The target was the FeS cluster biogenesis domain-containing protein from Anaerobacillus.

Target sequence: MEILFTEAAHNYINEYLKCEGALLLFYDTDGCGCAVNGVPVLFITSQKDVEMLEQIKTNGIPIYMYKKHTVFFDDQLNIDYVNGRLKLFSKNQVFVHKMAFKKLENHE

Starting nanobody, numbered sequentially along the chain: QVQLQESGGGLVQAGGSLRLSCAASGNTRGIFDYGWYRQAPGKEREFVASIRIFGSTDYADSVKGRFTISRDNAKNTVYLQMNSLKPEDTAVYYCAVVVYSDYDVTDEYEYWGQGTQVTVSS

Predicted starting complex, target first:
């Protein structure tokens, strides 16, 4: 599996990521485990949260995923920044036109 | 909108244990963070513990090693196991959830329970 950023998406994500966080592409099934209604979400989180996860090949910033989530996508994905939002798609389909993107804060 | 129902509060002796529960209902899609917070009289509300949708946990230093947050994936319920309780733990405990927006990349919405009283006597 490989994920390719456009230049626009890469620049947008880097404004929030800086040099400290890790990208987690999460397939949110709302706790039910049902694949049919899953929604992709991109999180910026700590390296601790992703250290045991699978690292996905990219053309830039590393992305981490739960291995069980990769089966819901295609072998090659693209992330673009369009109309102020991130878009996740492949040659075959658009998975989400306006992907949720959330930076998680540490509690202290 | 999400409704939160807390339970498990009460009066306990120092050194004792309590288990708080928080059941989430309504439109629970998009919850990515469950948290416990507490507020003692005359003090600001403070963070206690959180558990993220992907299972990672965080704790305030004052409760590390004594409190454990957990989640039942099937029931949309989060728990706070409180062991080795101290009088300083006396507070109203609030459950809160954070929900991401499908429309805004960085927006989030918070929903709060009404709180449950925990009183630790010496």
């Amino acid at each position: 599996m490989e994920i390719l950023f456009t230049e626009a998406a890469h620049n947008y994500i880097n404004e929030y990521l800086k040099c400290e966080g890790a990208l987690l592409l999460f397939y949110d099934t709302d706790g039910c485990g049902c694949a049919v209604n899953g929604v992709p979400v991109l999180f910026i989180t700590s390296q601790k949260d992703v250290e045991m996860l699978e690292q996905i090949k990219t053309n830039g910033i590393p992305i981490y995923m739960y291995k069980k989530h990769t089966v819901f996508f295609d072998d090659q994905l693209n992330i673009d920044y369009v109309n102020g939002r991130l878009k996740l798609f492949s040659k075959n389909q658009v998975f989400v036109h306006k992907m949720a993107f959330k930076k998680l804060e540490n509690h202290e | 909108q999400v409704q939160l129902q807390e339970s498990g509060g009460g009066l306990v002796q120092a050194g004792g244990s309590l288990r708080l529960s928080c059941a989430a209902s309504g439109n629970t899609r998009g919850i990515f963070d469950y948290g416990w917070y507490r507020q003692a009289p005359g003090k600001e509300r403070e963070f206690v513990a959180s558990i993220r949708i992907f299972g990672s946990t965080d704790y305030a230093d004052s409760v590390k090693g004594r409190f454990t947050i957990s989640r039942d994936n099937a029931k949309n319920t989060v728990y706070l196991q409180m062991n080795s309780l101290k009088p300083e733990d006396t507070a109203v405990y609030y459950c809160a959830v954070v929900v991401y927006s499908d429309y805004d990349v960085t927006d989030e919405y918070e929903y709060w329970g009404q709180g449950t009283q925990v009183t630790v006597s010496s």

All structures and binding effects described here were computed, and none were measured.

## Step 1: position 99

The substitution was V to D at position 99 in CDR3, where the valine had no stable target contact. Predicted affinity was lower than that of the starting design, which was kept. The variant could not be placed reliably on the target, and the contacts did not explain why.

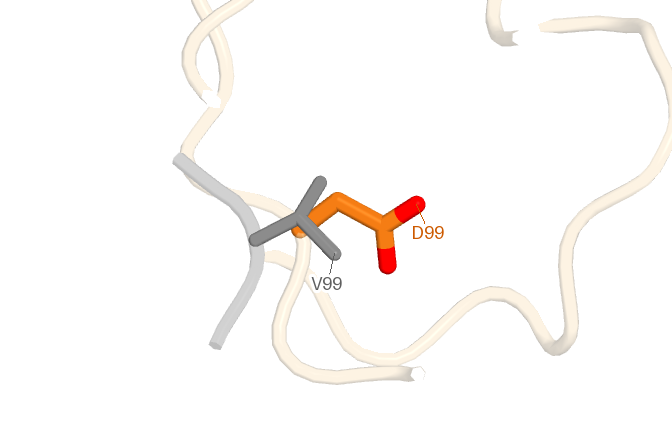
V to D at position 99, overlaid on the earlier pose, with the old side chain gray, the new one orange, and no target residue (blue in other close-ups) near enough to draw. Only one of the repeated predictions is pictured each time, with dashes for its possible hydrogen bonds; the text follows the consensus of the predictions, so the two can differ.

## Step 2: positions 52, 58 and 103

The substitutions were R to Q at position 52, D to N at position 58 and Y to I at position 103. In CDR2, R52 formed a salt bridge with target D49, lay against L104 and hydrogen-bonded to T45 and the E105 backbone, while D58 engaged target H107. In CDR3, Y103 grazed target R85.

The set was expected to weaken the complex and was dropped. No dependable pose emerged. Losing the arginine's charge may have contributed, but its effect was not isolated.

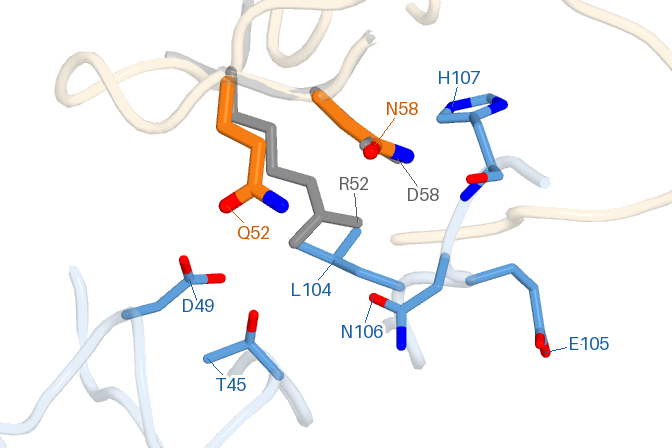
R to Q at position 52 and D to N at position 58, overlaid on the earlier pose near target T45, D49 and H107.

## Step 3: position 98

The substitution was V to G at position 98, a CDR3 site with no lasting target contact. It was expected to improve binding greatly, and the variant became the best design so far.

G98 made no stable contact either, but R29 in CDR1 gained a salt bridge and a hydrogen bond with target D28 and rested against D30. The smaller, more flexible glycine probably let the loops settle differently.

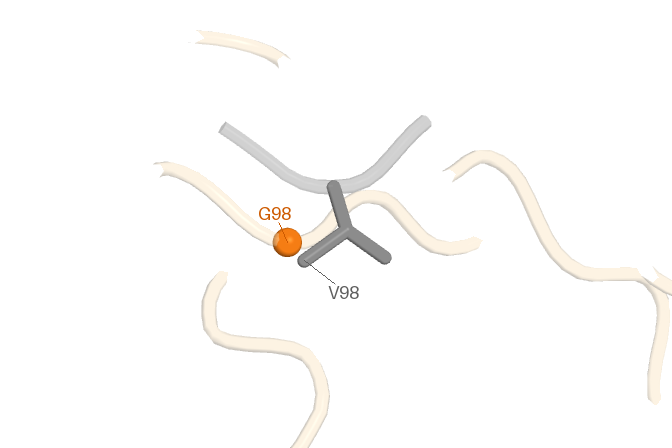
V to G at position 98, with no target residue near enough to draw.

## Step 4: position 52

The substitution was R to Y at position 52, where the arginine paired with target D49, lay against L104 and bonded to the E105 backbone. The predicted effect on affinity was strongly detrimental, and R52 stayed. The binding mode became uncertain. Like the earlier glutamine, tyrosine lacked a positive charge, which this acidic patch appeared to favor.

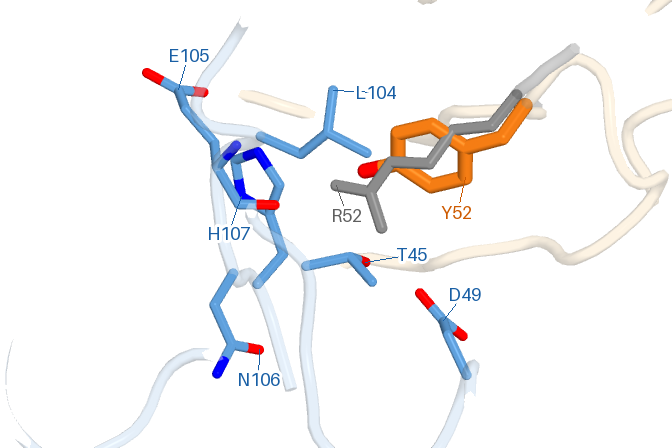
R to Y at position 52, overlaid on the earlier pose near target D49, L104 and E105.

## Step 5: positions 32, 104 and 105

The substitutions were F to K at position 32, D to E at position 104 and V to I at position 105. F32 in CDR1 nestled against target F43, K102 and L104. In CDR3, D104 bonded through its backbone to target K102, while V105 touched target Y16 and F101 and shared a backbone hydrogen bond with K103.

The computed verdict was strongly unfavorable, and none was kept. The model found no convincing pose. A lysine among hydrophobic groups and beside target K102 was a plausible cause, though the larger CDR3 side chains could also have interfered.

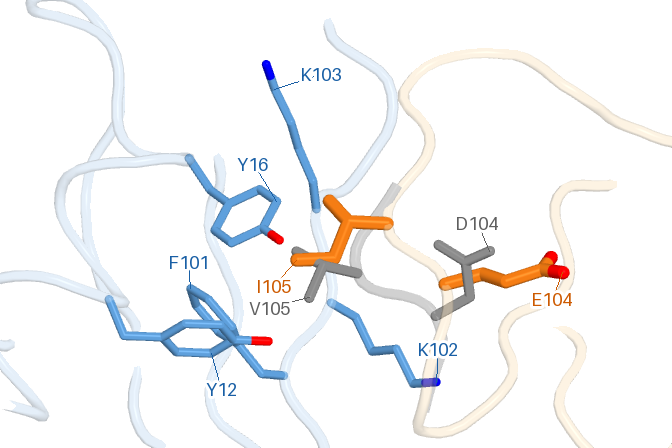
D to E at position 104 and V to I at position 105, with target Y16, F101, K102 and K103.

## Step 6: position 107

The substitution was D to H at position 107 in CDR3, where the aspartate held no persistent target contact. The prediction suggested tighter binding, and this variant became the best design so far.

The new histidine's backbone hydrogen-bonded to target K102, and binder D58 gained a hydrogen bond to the target's own H107. Because the histidine made contact through its main chain, the benefit may have come from loop shape or from reduced negative charge in an acidic CDR3.

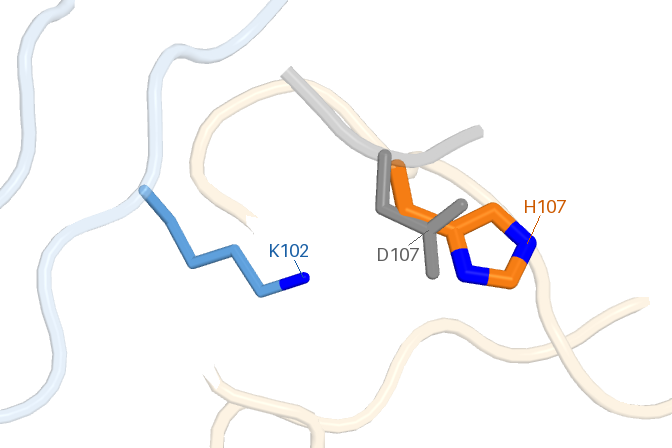
D to H at position 107, with target K102.

## Step 7: positions 29, 53 and 58

The substitutions were R to S at position 29, I to L at position 53 and D to E at position 58. R29 engaged target D28, D30 and N37, and I53 lay against target F26, D28 and F43. D58 hydrogen-bonded to target H107, close to the like charge of target E108.

Predicted affinity was far lower than that of the best design so far, so the set was discarded. No reliable pose remained. Serine could not have preserved the salt bridge to target D28, but the other substitutions may have shared responsibility.

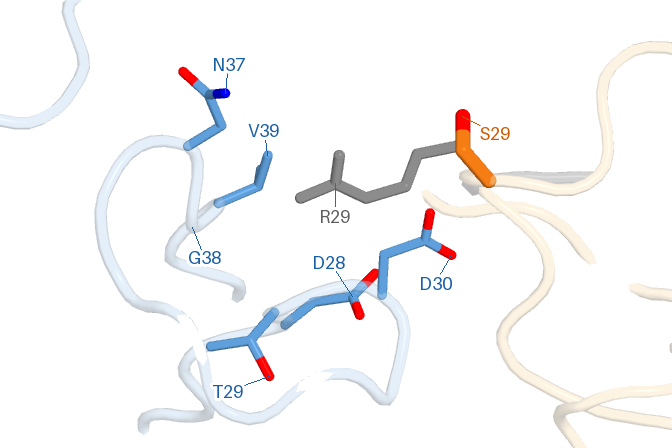
R to S at position 29, overlaid on the earlier pose near target D28, D30 and N37.

## Step 8: position 106

The substitution was T to S at position 106, where the CDR3 threonine leaned on target Y16. It was expected to weaken the complex and was not adopted. Serine only brushed target K102 and K103, suggesting that the threonine's methyl group had supported the Y16 contact in this design.

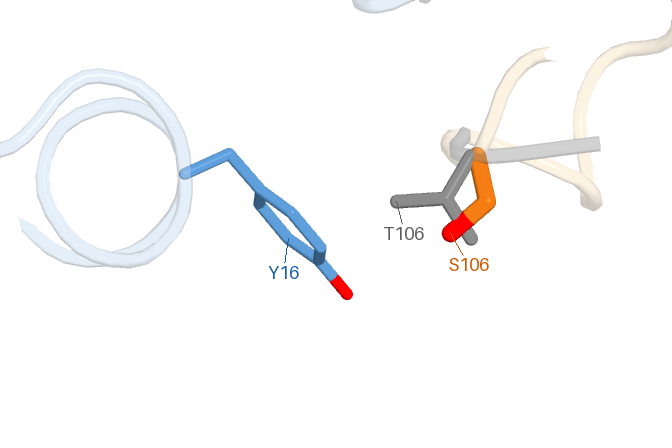
T to S at position 106, with target Y16.

## Step 9: positions 102, 103 and 107

The substitutions, all in CDR3, were D to A at position 102, Y to W at position 103 and H to Q at position 107. D102 formed a salt bridge with target K102, and the backbone of binder H107 bonded to the same lysine. Y103 rested on target R85, K98 and A100.

Together they were expected to weaken binding and were set aside. A102 offered a backbone hydrogen bond in place of the salt bridge, W103 lost target A100, and Q107 scarcely reached target K102. Binder V99 also lost a backbone bond to that lysine, so a looser hold on it was a likely collective cause.

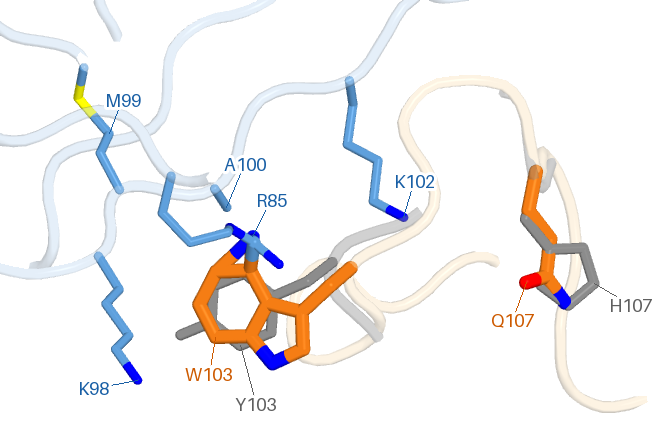
Y to W at position 103 and H to Q at position 107, with target R85, K98, A100 and K102.

## Step 10: position 102

The substitution was D to E at position 102, the partner of target K102 in a salt bridge. The modelled effect on affinity was detrimental, so D102 remained.

Glutamate made no stable contact. Binder V99 lost its bond to target K102, and Y103 lost target K98 and A100. Charge alone was apparently insufficient, and the shorter aspartate probably fitted the loop better.

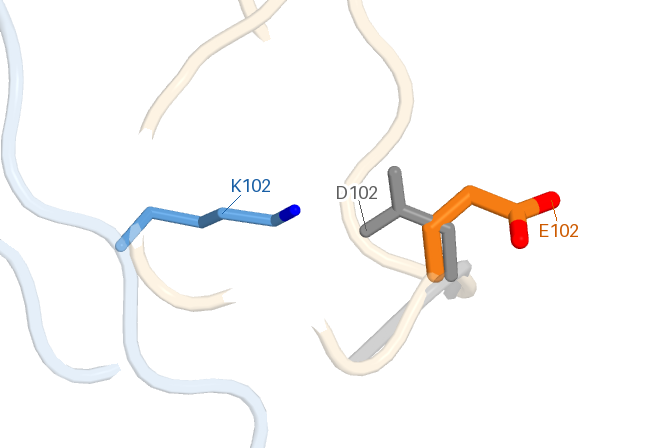
D to E at position 102, with target K102.

## Step 11: position 58

The substitution was D to H at position 58. The aspartate touched and hydrogen-bonded to target H107, near the negative charge of target E108. The computed verdict was unfavorable, and D58 was retained.

Histidine still touched target H107 but lost the hydrogen bonds. These seemed to matter more than relief of the repulsion or the salt bridge that binder R52 regained with target D49.

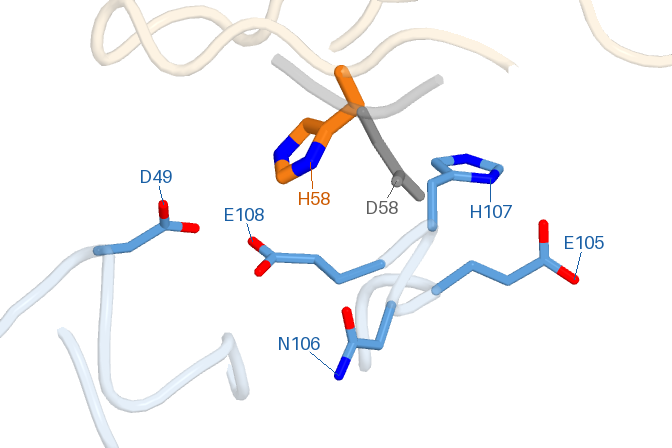
D to H at position 58, with target N106, H107 and E108.

## Step 12: positions 98, 99 and 107

The substitutions were G to V at position 98, V to N at position 99 and H to D at position 107. G98 had no stable contact, whereas binder V99 and H107 both bonded through their backbones to target K102.

The prediction pointed to much weaker binding, and the set was rejected. The variant had no well-defined pose. Reversing both earlier gains probably contributed, leaving the role of N99 unresolved.

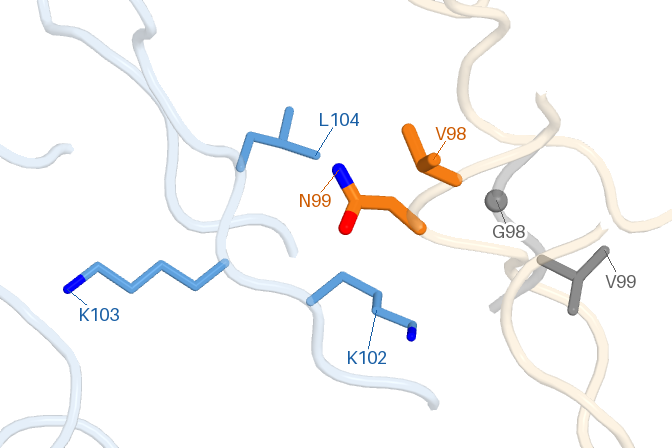
G to V at position 98 and V to N at position 99, overlaid on the earlier pose near target K102, K103 and L104.

## Step 13: position 56

The substitution was S to T at position 56 in CDR2, where serine hydrogen-bonded to target D49. Predicted affinity fell below that of the best design so far, and S56 stayed.

Threonine touched target D49 without the hydrogen bond, perhaps because its methyl group turned the hydroxyl away. A restored salt bridge from binder R52 to D49 and a new backbone bond from binder H107 to target K103 did not appear to compensate.

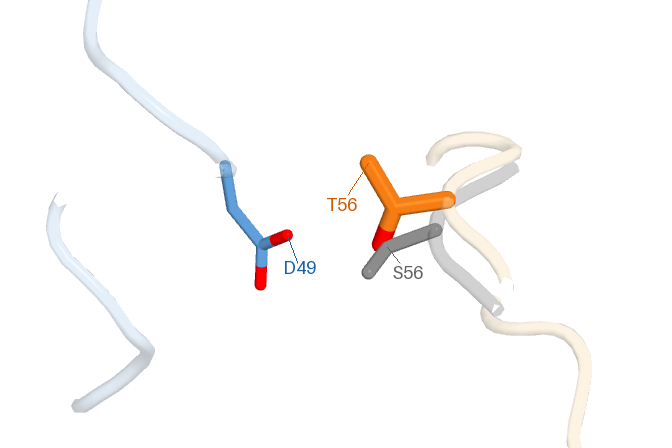
S to T at position 56, with target D49.

## Step 14: position 54

The substitution was F to L at position 54 in CDR2. The phenylalanine sat among target L24, F26, F43, D49, Y66 and L104, with its backbone bonded to Y66. The change was expected to weaken the complex severely and was discarded. No trustworthy pose was obtained. Leucine, though hydrophobic, probably lacked the size and flat ring needed to fill this aromatic pocket.

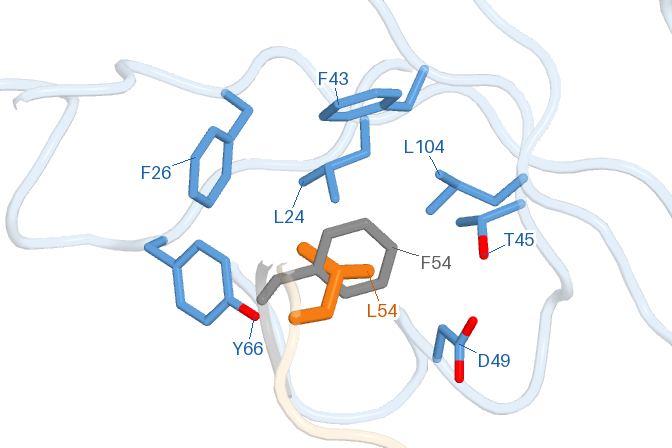
F to L at position 54, with target L24, F26, F43, Y66 and L104.

## Step 15: positions 33, 99 and 106

The substitutions were D to I at position 33, V to D at position 99 and T to S at position 106. D33 in CDR1 had no stable contact, the V99 backbone bonded to target K102, and T106 lay against target Y16. The combination was expected to improve binding and became the best design so far.

I33, D99 and S106 only grazed target L104, K102 and Y16, respectively. Elsewhere, binder R52 regained its salt bridge with target D49, D58 reached target N106, and the Y59 backbone bonded to target E108. Binder Y100 and Y103 lost some packing.

D99 and S106 had each been predicted to hurt when tried singly in earlier designs. Replacing a charge with a hydrophobic group near target L104 may therefore have helped, but I33 was never tested alone, and the substitutions may have depended on their context.

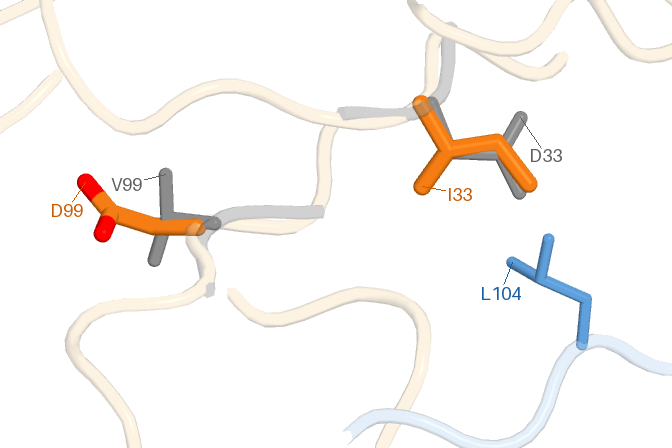
D to I at position 33 and V to D at position 99, with target L104.

## Step 16: position 103

The substitution was Y to N at position 103, where tyrosine rested on target R85. Essentially no effect on affinity was predicted, and Y103 was kept.

Asparagine preserved the contact and added a hydrogen bond to target R85. Binder Y100 regained target K102, while binder D102 lost a backbone bond to it. These changes may have balanced, suggesting that the ring was dispensable here.

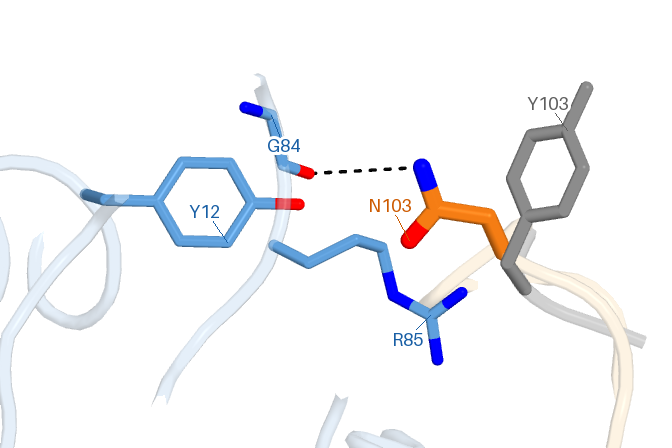
Y to N at position 103, with target Y12, G84 and R85.

## Step 17: positions 33, 98 and 106

The substitutions were I to D at position 33, G to V at position 98 and S to T at position 106. I33 lightly touched target L104, S106 lightly touched target Y16, and G98 made no stable contact.

The computed verdict was strongly unfavorable, and the set was dropped. As in step 1, a design combining D33, V98 and D99 yielded no reliable pose. This suggested that D99 might be tolerated only with suitable neighbors.

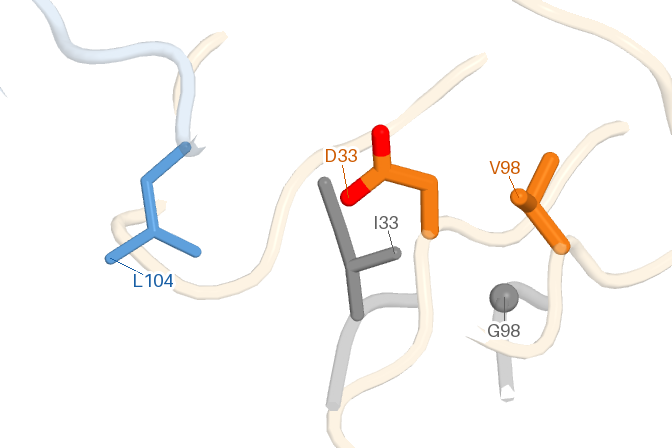
I to D at position 33 and G to V at position 98, with target L104.

## Step 18: position 100

The substitution was Y to L at position 100 in CDR3. The tyrosine covered target V39, V41 and A100 and both touched and hydrogen-bonded to D28. The prediction indicated much weaker binding, so Y100 remained. The variant could not be positioned with confidence. Leucine had neither the broad ring nor the hydroxyl, and this hydrophobic patch with an acidic edge probably favored both.

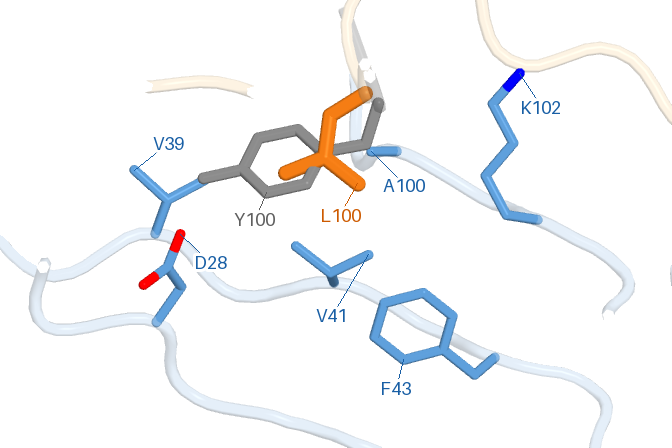
Y to L at position 100, overlaid on the earlier pose near target D28, V39, V41 and A100.

## Step 19: position 108

The substitution was E to Y at position 108 in CDR3. The glutamate lay against target L104 and E105 and bonded to the E105 backbone, despite their like charges. Predicted affinity was far below that of the best design so far, and the glutamate stayed.

Tyrosine touched target K103, L104 and E105 but lost the hydrogen bond. Binder Y100 regained target K102, whereas I53 lost target D28 and D58 lost target N106. The bulky ring may have shifted the binder, outweighing any relief of repulsion.

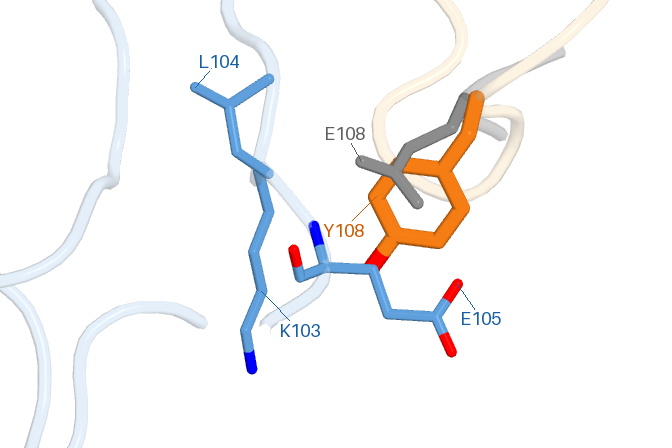
E to Y at position 108, with target K103, L104 and E105.

## Final design and target preferences

The best design overall came from step 15 and was predicted to bind far better than the start, with a confidently modelled interface. It carried I33, G98, D99, S106 and H107.

Final sequence: QVQLQESGGGLVQAGGSLRLSCAASGNTRGIFIYGWYRQAPGKEREFVASIRIFGSTDYADSVKGRFTISRDNAKNTVYLQMNSLKPEDTAVYYCAVGDYSDYDVSHEYEYWGQGTQVTVSS

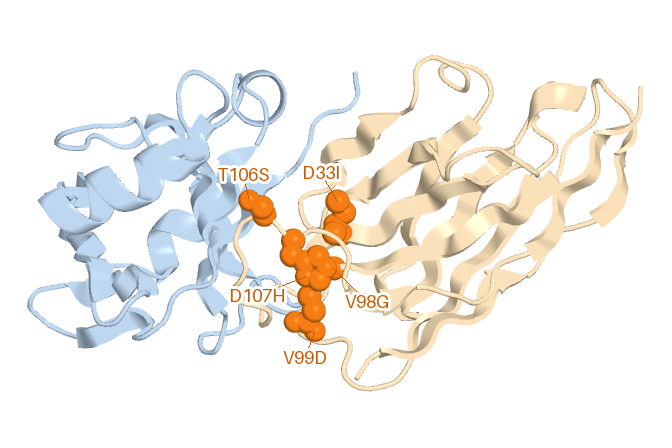
The final complex, with the target pale blue, the binder pale orange and side chains that differ from the start as orange spheres.

The predictions favored aromatic anchors on the target's hydrophobic strands: binder F54 in the pocket around target F26, F43 and Y66, and binder Y100 across target V39 and V41 with a hydrogen bond to D28. Binder F32, I53 and V105 added packing, although none was varied alone.

Around this core, they favored arginine at binder position 52 and serine at 56 facing target D49, aspartate at 58 facing target H107, and aspartate at 102 facing target K102. Glutamate suited position 108, beside the backbone of target E105. Binder R29 complemented target D28 and D30, though its contribution was not isolated. Glycine at 98 and histidine at 107 seemed to help by letting the loops fit, and position 103 accepted tyrosine or asparagine.

The predictions argued against shrinking the aromatic anchors, removing the positive charge at 52, or trading hydrogen bonds for bulk at 56, 58 and 108. Even conservative substitutions often lowered predicted affinity, and D99 and S106 were favored only together with I33, in a design that already carried G98 and H107.